A binder for this site on a putative acetyltransferase from Permianibacter has to meet two kinds of chemistry at once. An exposed strand edge offers backbone hydrogen bonds, while the neighbouring helix presents nonpolar side chains among polar and charged ones.

The target sequence is: MSGRFPDLQIRPWQQADGPACQQLIVSVLKEYGLTPDLDGVDADMLNVDQHYRQAGGEFFVVYRGEELLGTAGFVGLDAQRCELRKMYLAPSARGLGLGRHLLQLIMMQAKTAGYLQMQLETASVLKEAIRLYEQNGFTPSCQALHTDRCDRVYQRTLNEWNA

The starting design, a 74-residue minibinder, is: NVELEFEIESDEENPDLEKVKEEFKKFKEKMKKKKGLSEDEAFEKLVEFLMKKLKKLKKKGIKFRREFRLRYNQ

Structure prediction before any mutation:
Amino acid sequence: MSGRFPDLQIRPWQQADGPACQQLIVSVLKEYGLTPDLDGVDADMLNVDQHYRQAGGEFFVVYRGEELLGTAGFVGLDAQRCELRKMYLAPSARGLGLGRHLLQLIMMQAKTAGYLQMQLETASVLKEAIRLYEQNGFTPSCQALHTDRCDRVYQRTLNEWNA
Amino acid sequence: NVELEFEIESDEENPDLEKVKEEFKKFKEKMKKKKGLSEDEAFEKLVEFLMKKLKKLKKKGIKFRREFRLRYNQ
Repeated sequence: MSGRFPDLQIRPWQQADGPACQQLIVSVLKEYGLTPDLDGVDADMLNVDQHYRQAGGEFFVVYRGEELLGTAGFVGLDAQRCELRKMYLAPSARGLGLGRHLLQLIMMQAKTAGYLQMQLETASVLKEAIRLYEQNGFTPSCQALHTDRCDRVYQRTLNEWNA
Repeated sequence: NVELEFEIESDEENPDLEKVKEEFKKFKEKMKKKKGLSEDEAFEKLVEFLMKKLKKLKKKGIKFRREFRLRYNQ
């Protein structure tokens, strides 16, 4: 590992990204002993326009050259709340600060869209992701879980950005 | 440390889009000169600036493609 790292491209998802996104998500889930659901909750990567953009959200991909290194997006739940979804990083992209910057970008886009609160569902075995969320102001929530592989809900407000 | 770059493109030139490019360039230079601003604070201010400008472009019906570039130095 050198002290020089190439530029990372972060851009909105495009249709051609779908299969690579599914492969990354499957790989990360299996790394942590979790089961993908490509016919259910993980089918969203094949139609981000429908599942994210039409639901008041957006989805980003992270590349180094042609290598997909990460995903993250959000959807609207109602006029005030949104939900972070599919925040995953390839192992080679961890430990660089990318997760924090990607999360900050997502939170700012959601805030600018008018959402006041962001929540997420996650699995407790995803310890690195949980540390990232807690370090960025997320706290546990008692809201209902909707994803079979998830056992934790976290939330934070977005309207305190001027602090 | 991290440097944020921003690229925005459209199929046809648009004065509002070109104005956003110029405003971002000026804002980024202003943030580089500002003393006492942490790297995280600068990143957040740059992202907020861009998101607000892009929201206005979307409200006007202007179509564009955008990407962010992060460069991790050292």

The binder lays its second strand along target residues L8 to I10 and its second helix against the target helix spanning R100 to A113. All structures are predicted, and each effect comes from a computed assessment of the interface rather than a measurement. Each design is compared with the parent sequence, the best found so far, and its mutations are kept only if it improves on that parent.

## Design 1

The takeaway for K45R+E67Q is that predicted binding improves. On the binder helix, K45 has no stable partner, whereas R45 reaches target A163. On the strand, Q67 stays against target Q9 and R11 but loses the hydrogen bond to Q9. Elsewhere, binder E44 gains a hydrogen bond to target Q104, and binder E48 a salt bridge to target K111, so the benefit may be partly indirect. Both mutations are carried forward.

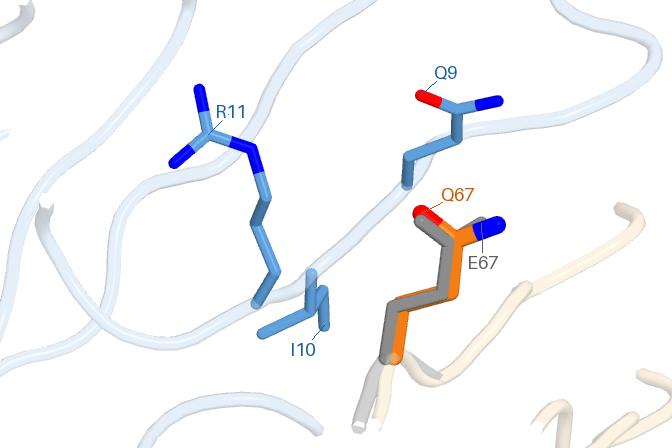
E67Q beside target Q9, I10 and R11, with the old side chain gray, the new one orange and target residues blue. Each close-up shows one of several predicted models, with close polar atoms joined by dashes; some don't hold up in repeat predictions, and the text doesn't count them.

## Design 2

In summary, R66F+Q67R+L70Y is a predicted setback. All three positions lie on the pairing strand. F66 exchanges polar bonds to target E58 and Q109 for contact with target F60, and Y70 keeps the backbone bond to target L8. R67 brings a positive charge close to target R11. That repulsion is a plausible cost, although binder M51 also loses its packing against target L105 and M108.

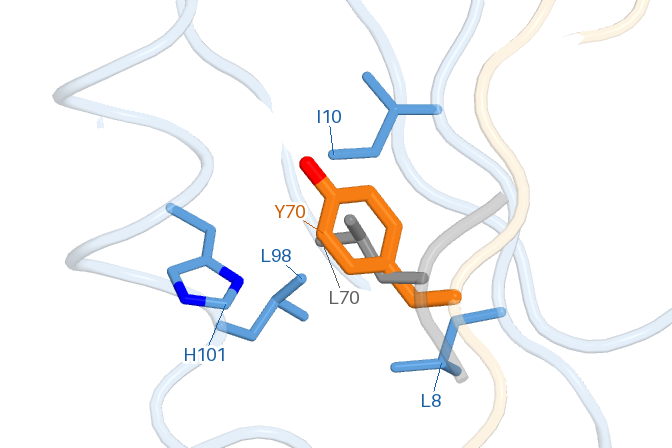
L70Y with target L8, I10, L98 and H101.

## Design 3

One would expect V47A+E48H+Y72R to bind far more weakly than the parent sequence. In the parent, V47 and E48 meet target M108, while Y72, near the strand's end, lies among target L8, L96, G97, L98 and H101. The variant cannot be placed reliably, so its contacts are unknown. Shrinking a nonpolar side chain and putting a charge among leucines could both contribute.

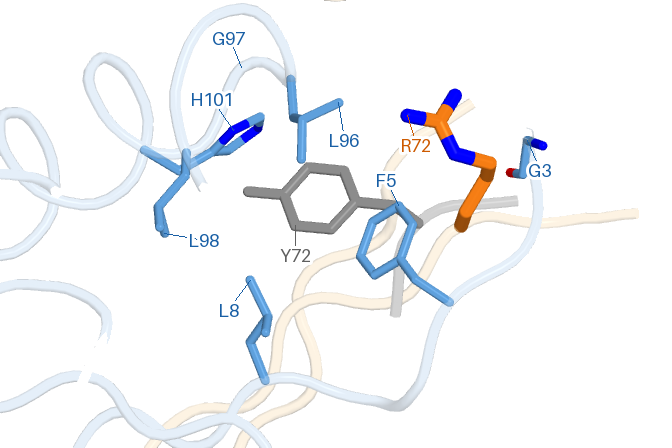
Y72R with target F5, L8, L96, L98 and H101.

## Design 4

For E48F+Y72L, predicted binding deteriorates sharply. Phenylalanine cannot reproduce the salt bridge from binder E48 to target K111, and leucine lacks the ring and hydroxyl that Y72 presents to target L98 and H101. No dependable bound arrangement emerges, however, and the loss cannot be assigned to either mutation alone.

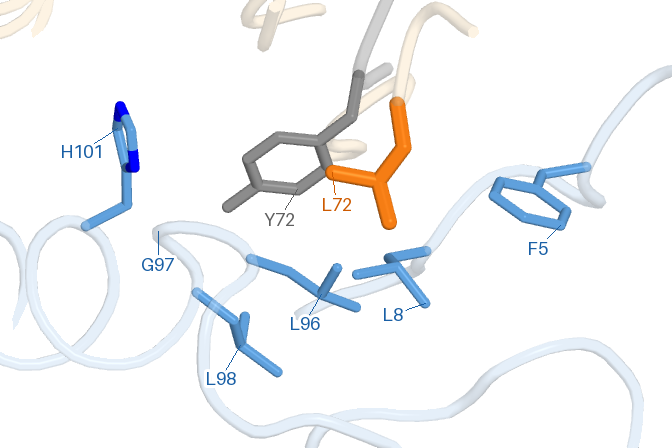
Y72L among target L8, L96, L98 and H101.

## Design 5

R66L+Y72P amounts to a computed setback. L66 only grazes target P12, F60 and Q109, without the polar bonds of arginine. P72 touches target F5 in place of the broad contact that tyrosine makes around target L98. Both ends of the binder strand thus appear less engaged, and proline, which lacks a backbone NH, is generally a poor strand residue.

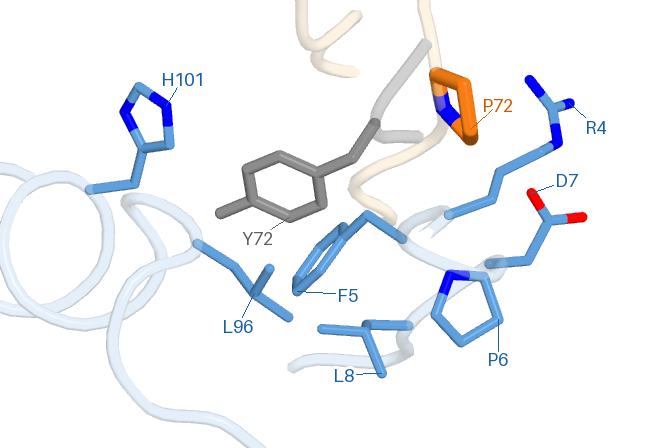
Y72P near target F5, L8, L96 and H101.

## Design 6

Relative to the parent sequence, V2P+D40K is expected to bind much more weakly. V2, on the binder's first strand, normally rests on target H101, and D40, on its helix, pairs with target R100. The variant's placement is too uncertain to read contacts from. Lysine might be repelled by the arginine, and proline might disturb the strand.

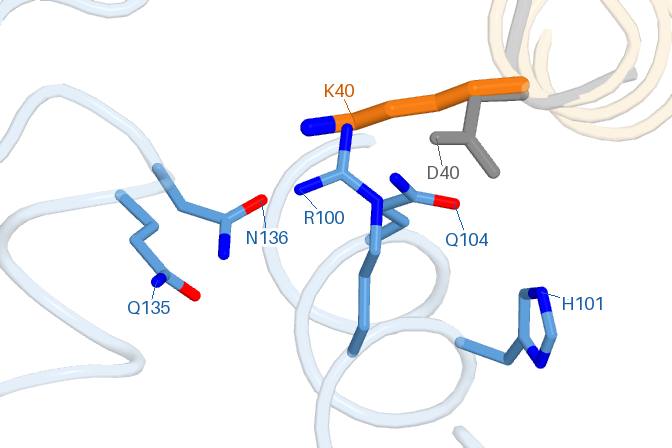
D40K, laid onto the parent's pose, with target R100, H101 and Q104.

## Design 7

The result for E41Q+R66Y is that predicted binding improves greatly. Q41, on the helix, reaches target A163, where glutamate has no lasting contact. Y66 gives up the salt bridge to target E58 and the hydrogen bond to target Q109, and lies against target P12 and F60. An aromatic ring plausibly suits this proline and phenylalanine surface. F66 makes the same contacts in the unsuccessful design 2, where the accompanying mutations may mask a benefit, but neither design isolates position 66. Both mutations enter the parent sequence.

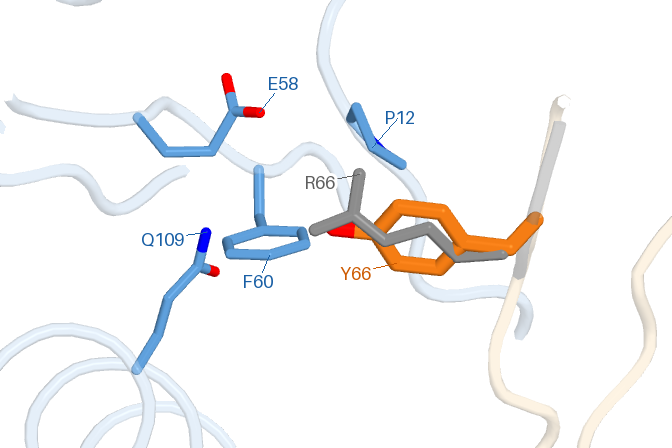
R66Y with target P12, E58, F60 and Q109.

## Design 8

Overall, E44I+V47L+M51F is a predicted improvement. These positions follow one face of the binder helix. I44 loses glutamate's hydrogen bonds to target Q104 and W161 but still packs against both. L47 adds target Q104 to its contacts with L105 and M108. F51 retains target L105, Q109 and T112 and also reaches F60 and M108. Fuller nonpolar packing between the helices is the likely explanation, perhaps helped by a new hydrogen bond from binder D40 to target Q104. All three mutations are kept.

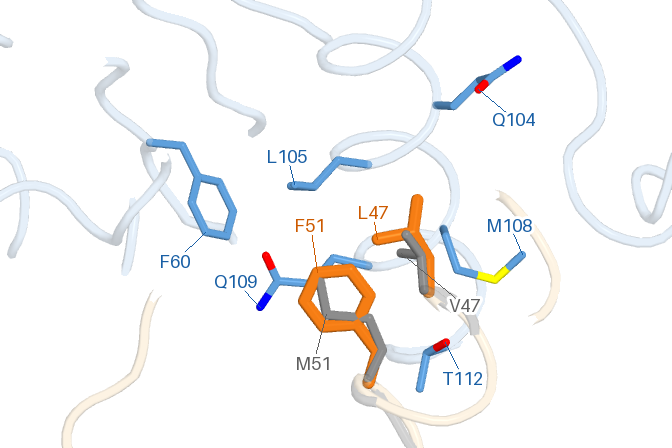
M51F and V47L against target F60, Q104, L105, M108, Q109 and T112.

## Design 9

One would expect D40Q+I44V+N73S to bind about as tightly as the new parent sequence. Q40 replaces the salt bridge to target R100 with a hydrogen bond, and V44 still meets target Q104 and W161. On the strand, S73 loses the hydrogen bond to target R4. A neutral polar partner therefore seems adequate for target R100. The parent is unchanged.

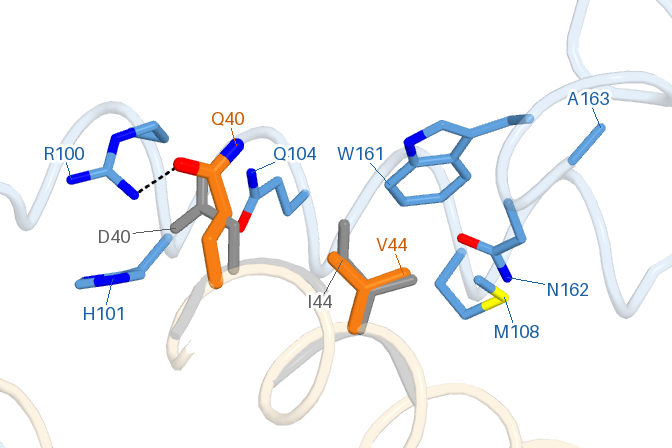
I44V and D40Q with target R100, Q104 and W161.

## Design 10

With F43L+L47P+E48R, modelled binding deteriorates. L43 keeps target H101 but loses Q104, and P47 retains only L105 of its target partners. R48 lies against target M108, as glutamate does. Proline within the binder helix is a reasonable suspect, since it removes packing surface and interrupts helical hydrogen bonding, but its effect is not separated from the others.

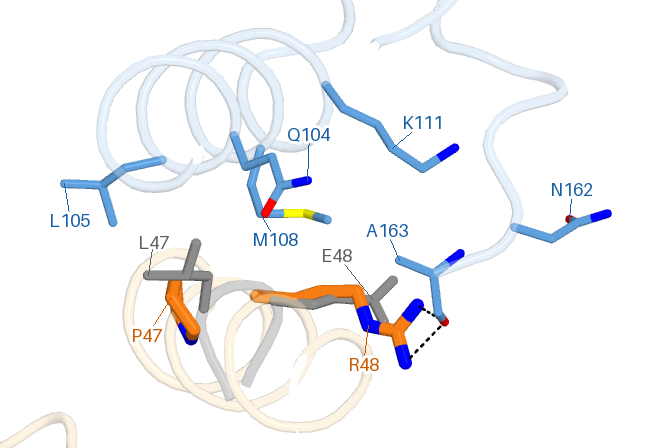
L47P and E48R facing target Q104, L105, M108 and K111.

## Design 11

The summary for V2L+I44L is a neutral change in predicted binding. L2 rests on target H101 just as valine does. L44 extends its contacts to target M108 and A163, while binder L47 loses target Q104. Packing appears to be redistributed along the helix with little net gain.

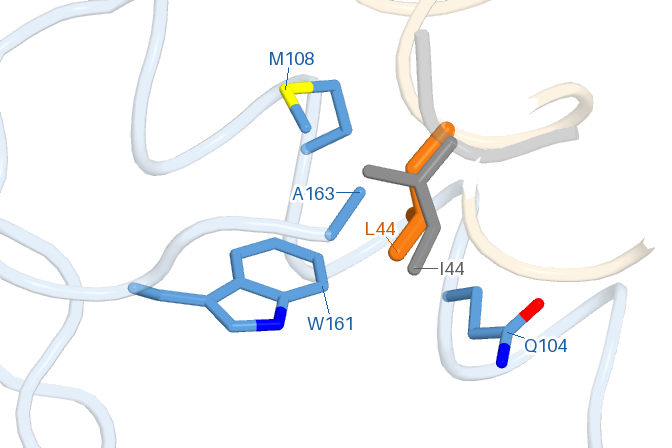
I44L with target Q104, M108, W161 and A163.

## Design 12

S38T+Q74N is expected to bind roughly as well as the parent sequence. Both positions lie in binder loops. Residue 38 has no persistent target contact as serine or threonine, and shortening residue 74 removes only a glancing touch on target L96. Such conservative changes at the periphery probably leave the interface undisturbed.

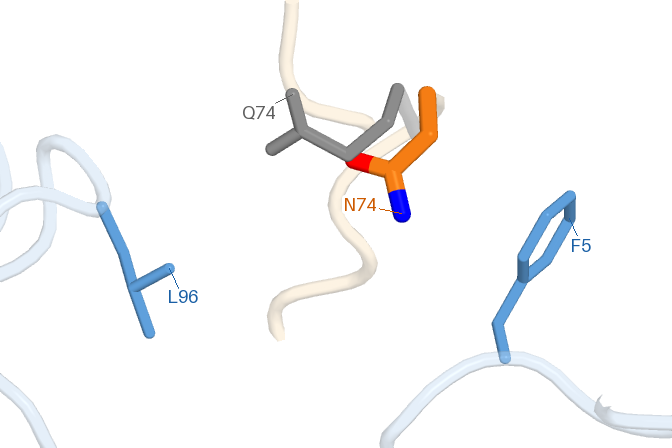
Q74N near target F5 and L96.

## Design 13

For R69D+Y72F, predicted binding holds steady. Strand position 69 scarcely meets the target with either charge. F72 loses the hydrogen bonds to target H101 and the L98 backbone, but remains against target L8, L96, G97 and L98 and adds F5. This suggests that the tyrosine hydroxyl is dispensable when nonpolar contact is preserved.

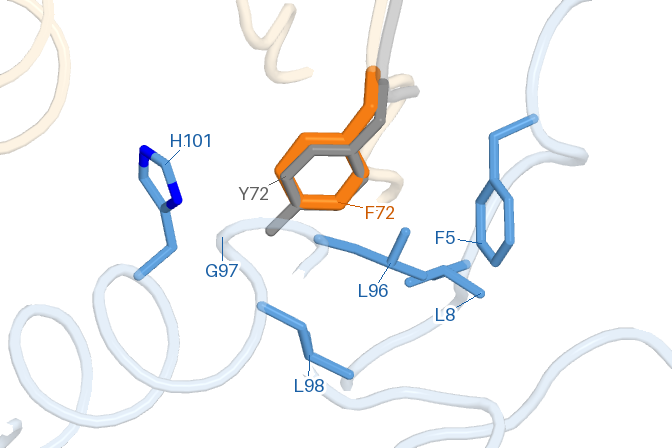
Y72F among target F5, L8, L96, G97, L98 and H101.

## Design 14

E48Q+N73V is computed to be a neutral change. Q48 lies against target M108 like the parent's glutamate, which by this stage has no salt bridge to target K111. V73 gives up the hydrogen bond to target R4. As in design 9, that bond seems to matter little.

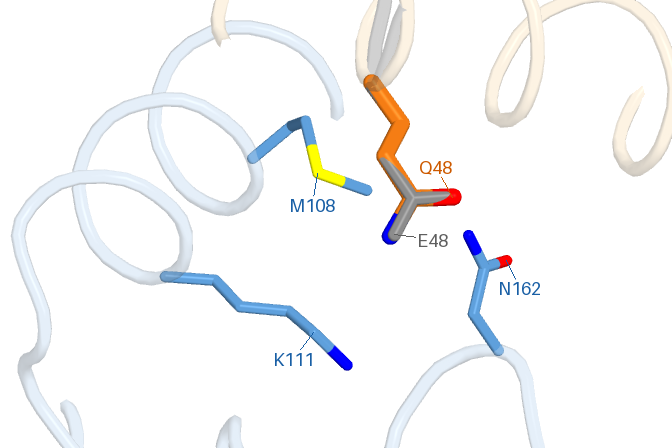
E48Q with target M108, K111 and N162.

## Design 15

One would expect K52T+Y72L to bind about as tightly as the parent sequence. Helix position 52 only brushes target T112 before and after. L72 keeps contact with target L96 and L98 while losing tyrosine's other interactions. The same mutation accompanies a large loss in design 4, so either E48F is the main liability there or the present interface better tolerates a smaller residue 72.

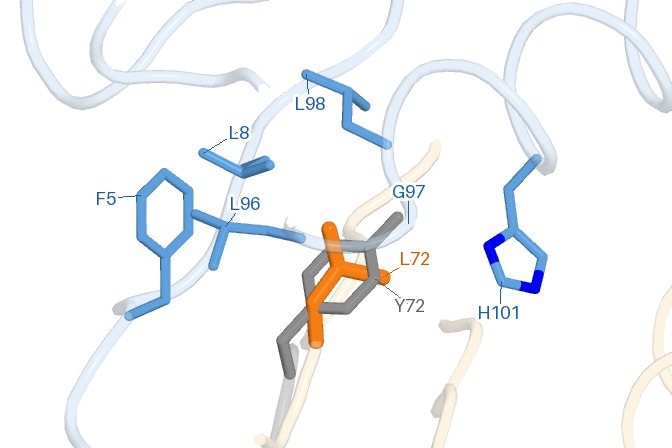
Y72L beside target L8, L96, L98 and H101.

## Design 16

The takeaway for Q67L+F68K is that predicted binding deteriorates severely. L67 loses the hydrogen bond and packing with target Q9, retaining only R11. K68 preserves the backbone bond to target I10 and still touches L105, but binder F51 loses target F60. These modest contact changes do not by themselves explain so large an effect. One possibility is the cost of burying lysine's charge where a ring previously met leucine.

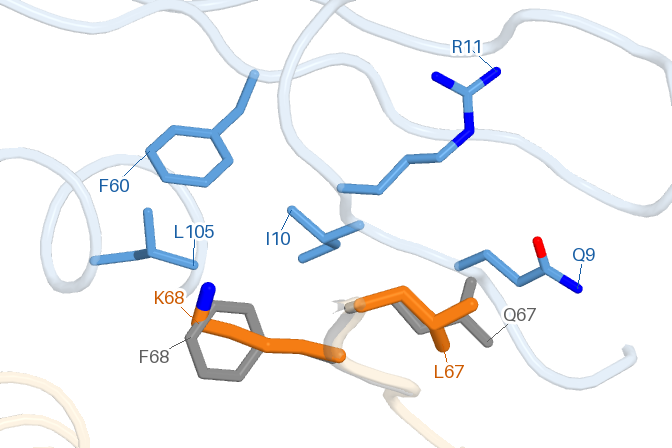
F68K and Q67L with target Q9, I10, R11, F60 and L105.

## Design 17

Taken together, I44L+E48A is predicted to be neutral. As in design 11, L44 adds target M108 and A163 while binder L47 loses target Q104. Even alanine at position 48 still touches target M108, which suggests that this parent needs neither length nor charge there.

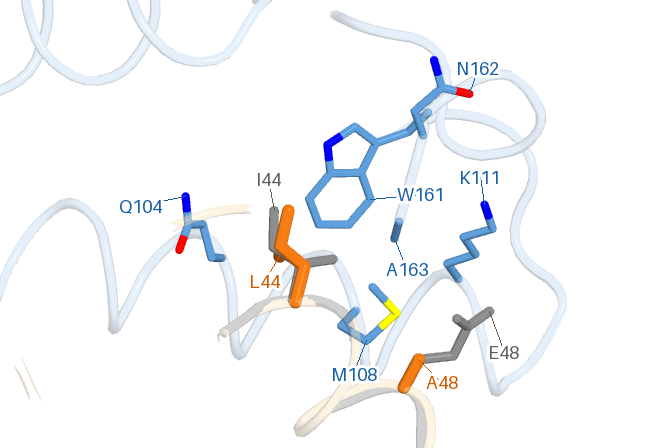
I44L and E48A with target Q104, M108, K111, W161 and A163.

## Design 18

Compared with the parent sequence, V2T+F43N+L70M is expected to bind more weakly. T2 still meets target H101, and M70 keeps the backbone bond to target L8 and contact with I10 while adding H101. N43, however, loses phenylalanine's packing against target H101 and Q104, and binder L47 also parts from Q104. The contacts point to position 43, although it is not tested alone.

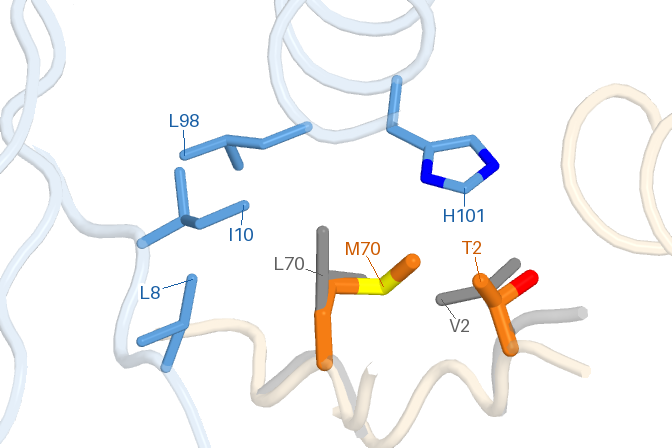
L70M and V2T with target L8, I10, L98 and H101.

## What the predictions favor

The best sequence is design 8, which carries E41Q+E44I+K45R+V47L+M51F+R66Y+E67Q. Its interface is modelled with confidence, and it is predicted to bind far better than the starting design.

Its sequence is: NVELEFEIESDEENPDLEKVKEEFKKFKEKMKKKKGLSEDQAFIRLLEFLFKKLKKLKKKGIKFRYQFRLRYNQ

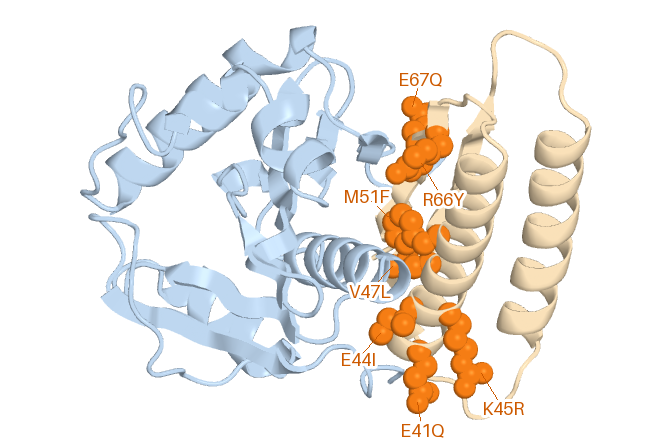
The whole final complex, with the target pale blue, the binder pale orange and side chains that differ from the start as orange spheres.

The predictions favor a binder strand whose residues 68 and 70 pair through the backbone with target I10 and L8. Along it, the preferred pattern is tyrosine at 66 against target P12 and F60, glutamine at 67 beside target Q9, and phenylalanine at 68 against target L105. Position 72 suits a sizeable hydrophobic side chain near target L96 and L98, with tyrosine, phenylalanine and leucine all serving in the final background.

On the binder helix, the predictions favor a continuous nonpolar face of F43, a branched aliphatic residue at 44, L47 and F51, covering the target helix from H101 to T112 and reaching W161. Aspartate or glutamine at 40 can partner target R100. Binder positions 38, 48, 52, 69, 73 and 74 each tolerate some substitution without evident gain.

The changes to avoid are those seen in designs with weaker predicted binding: proline in the contacting strands or helix, positive charge at binder positions 40, 67, 68 or 72, smaller side chains at 43 or 47, and possibly phenylalanine at 48. Because every design combines mutations, these preferences remain inferences about individual residues.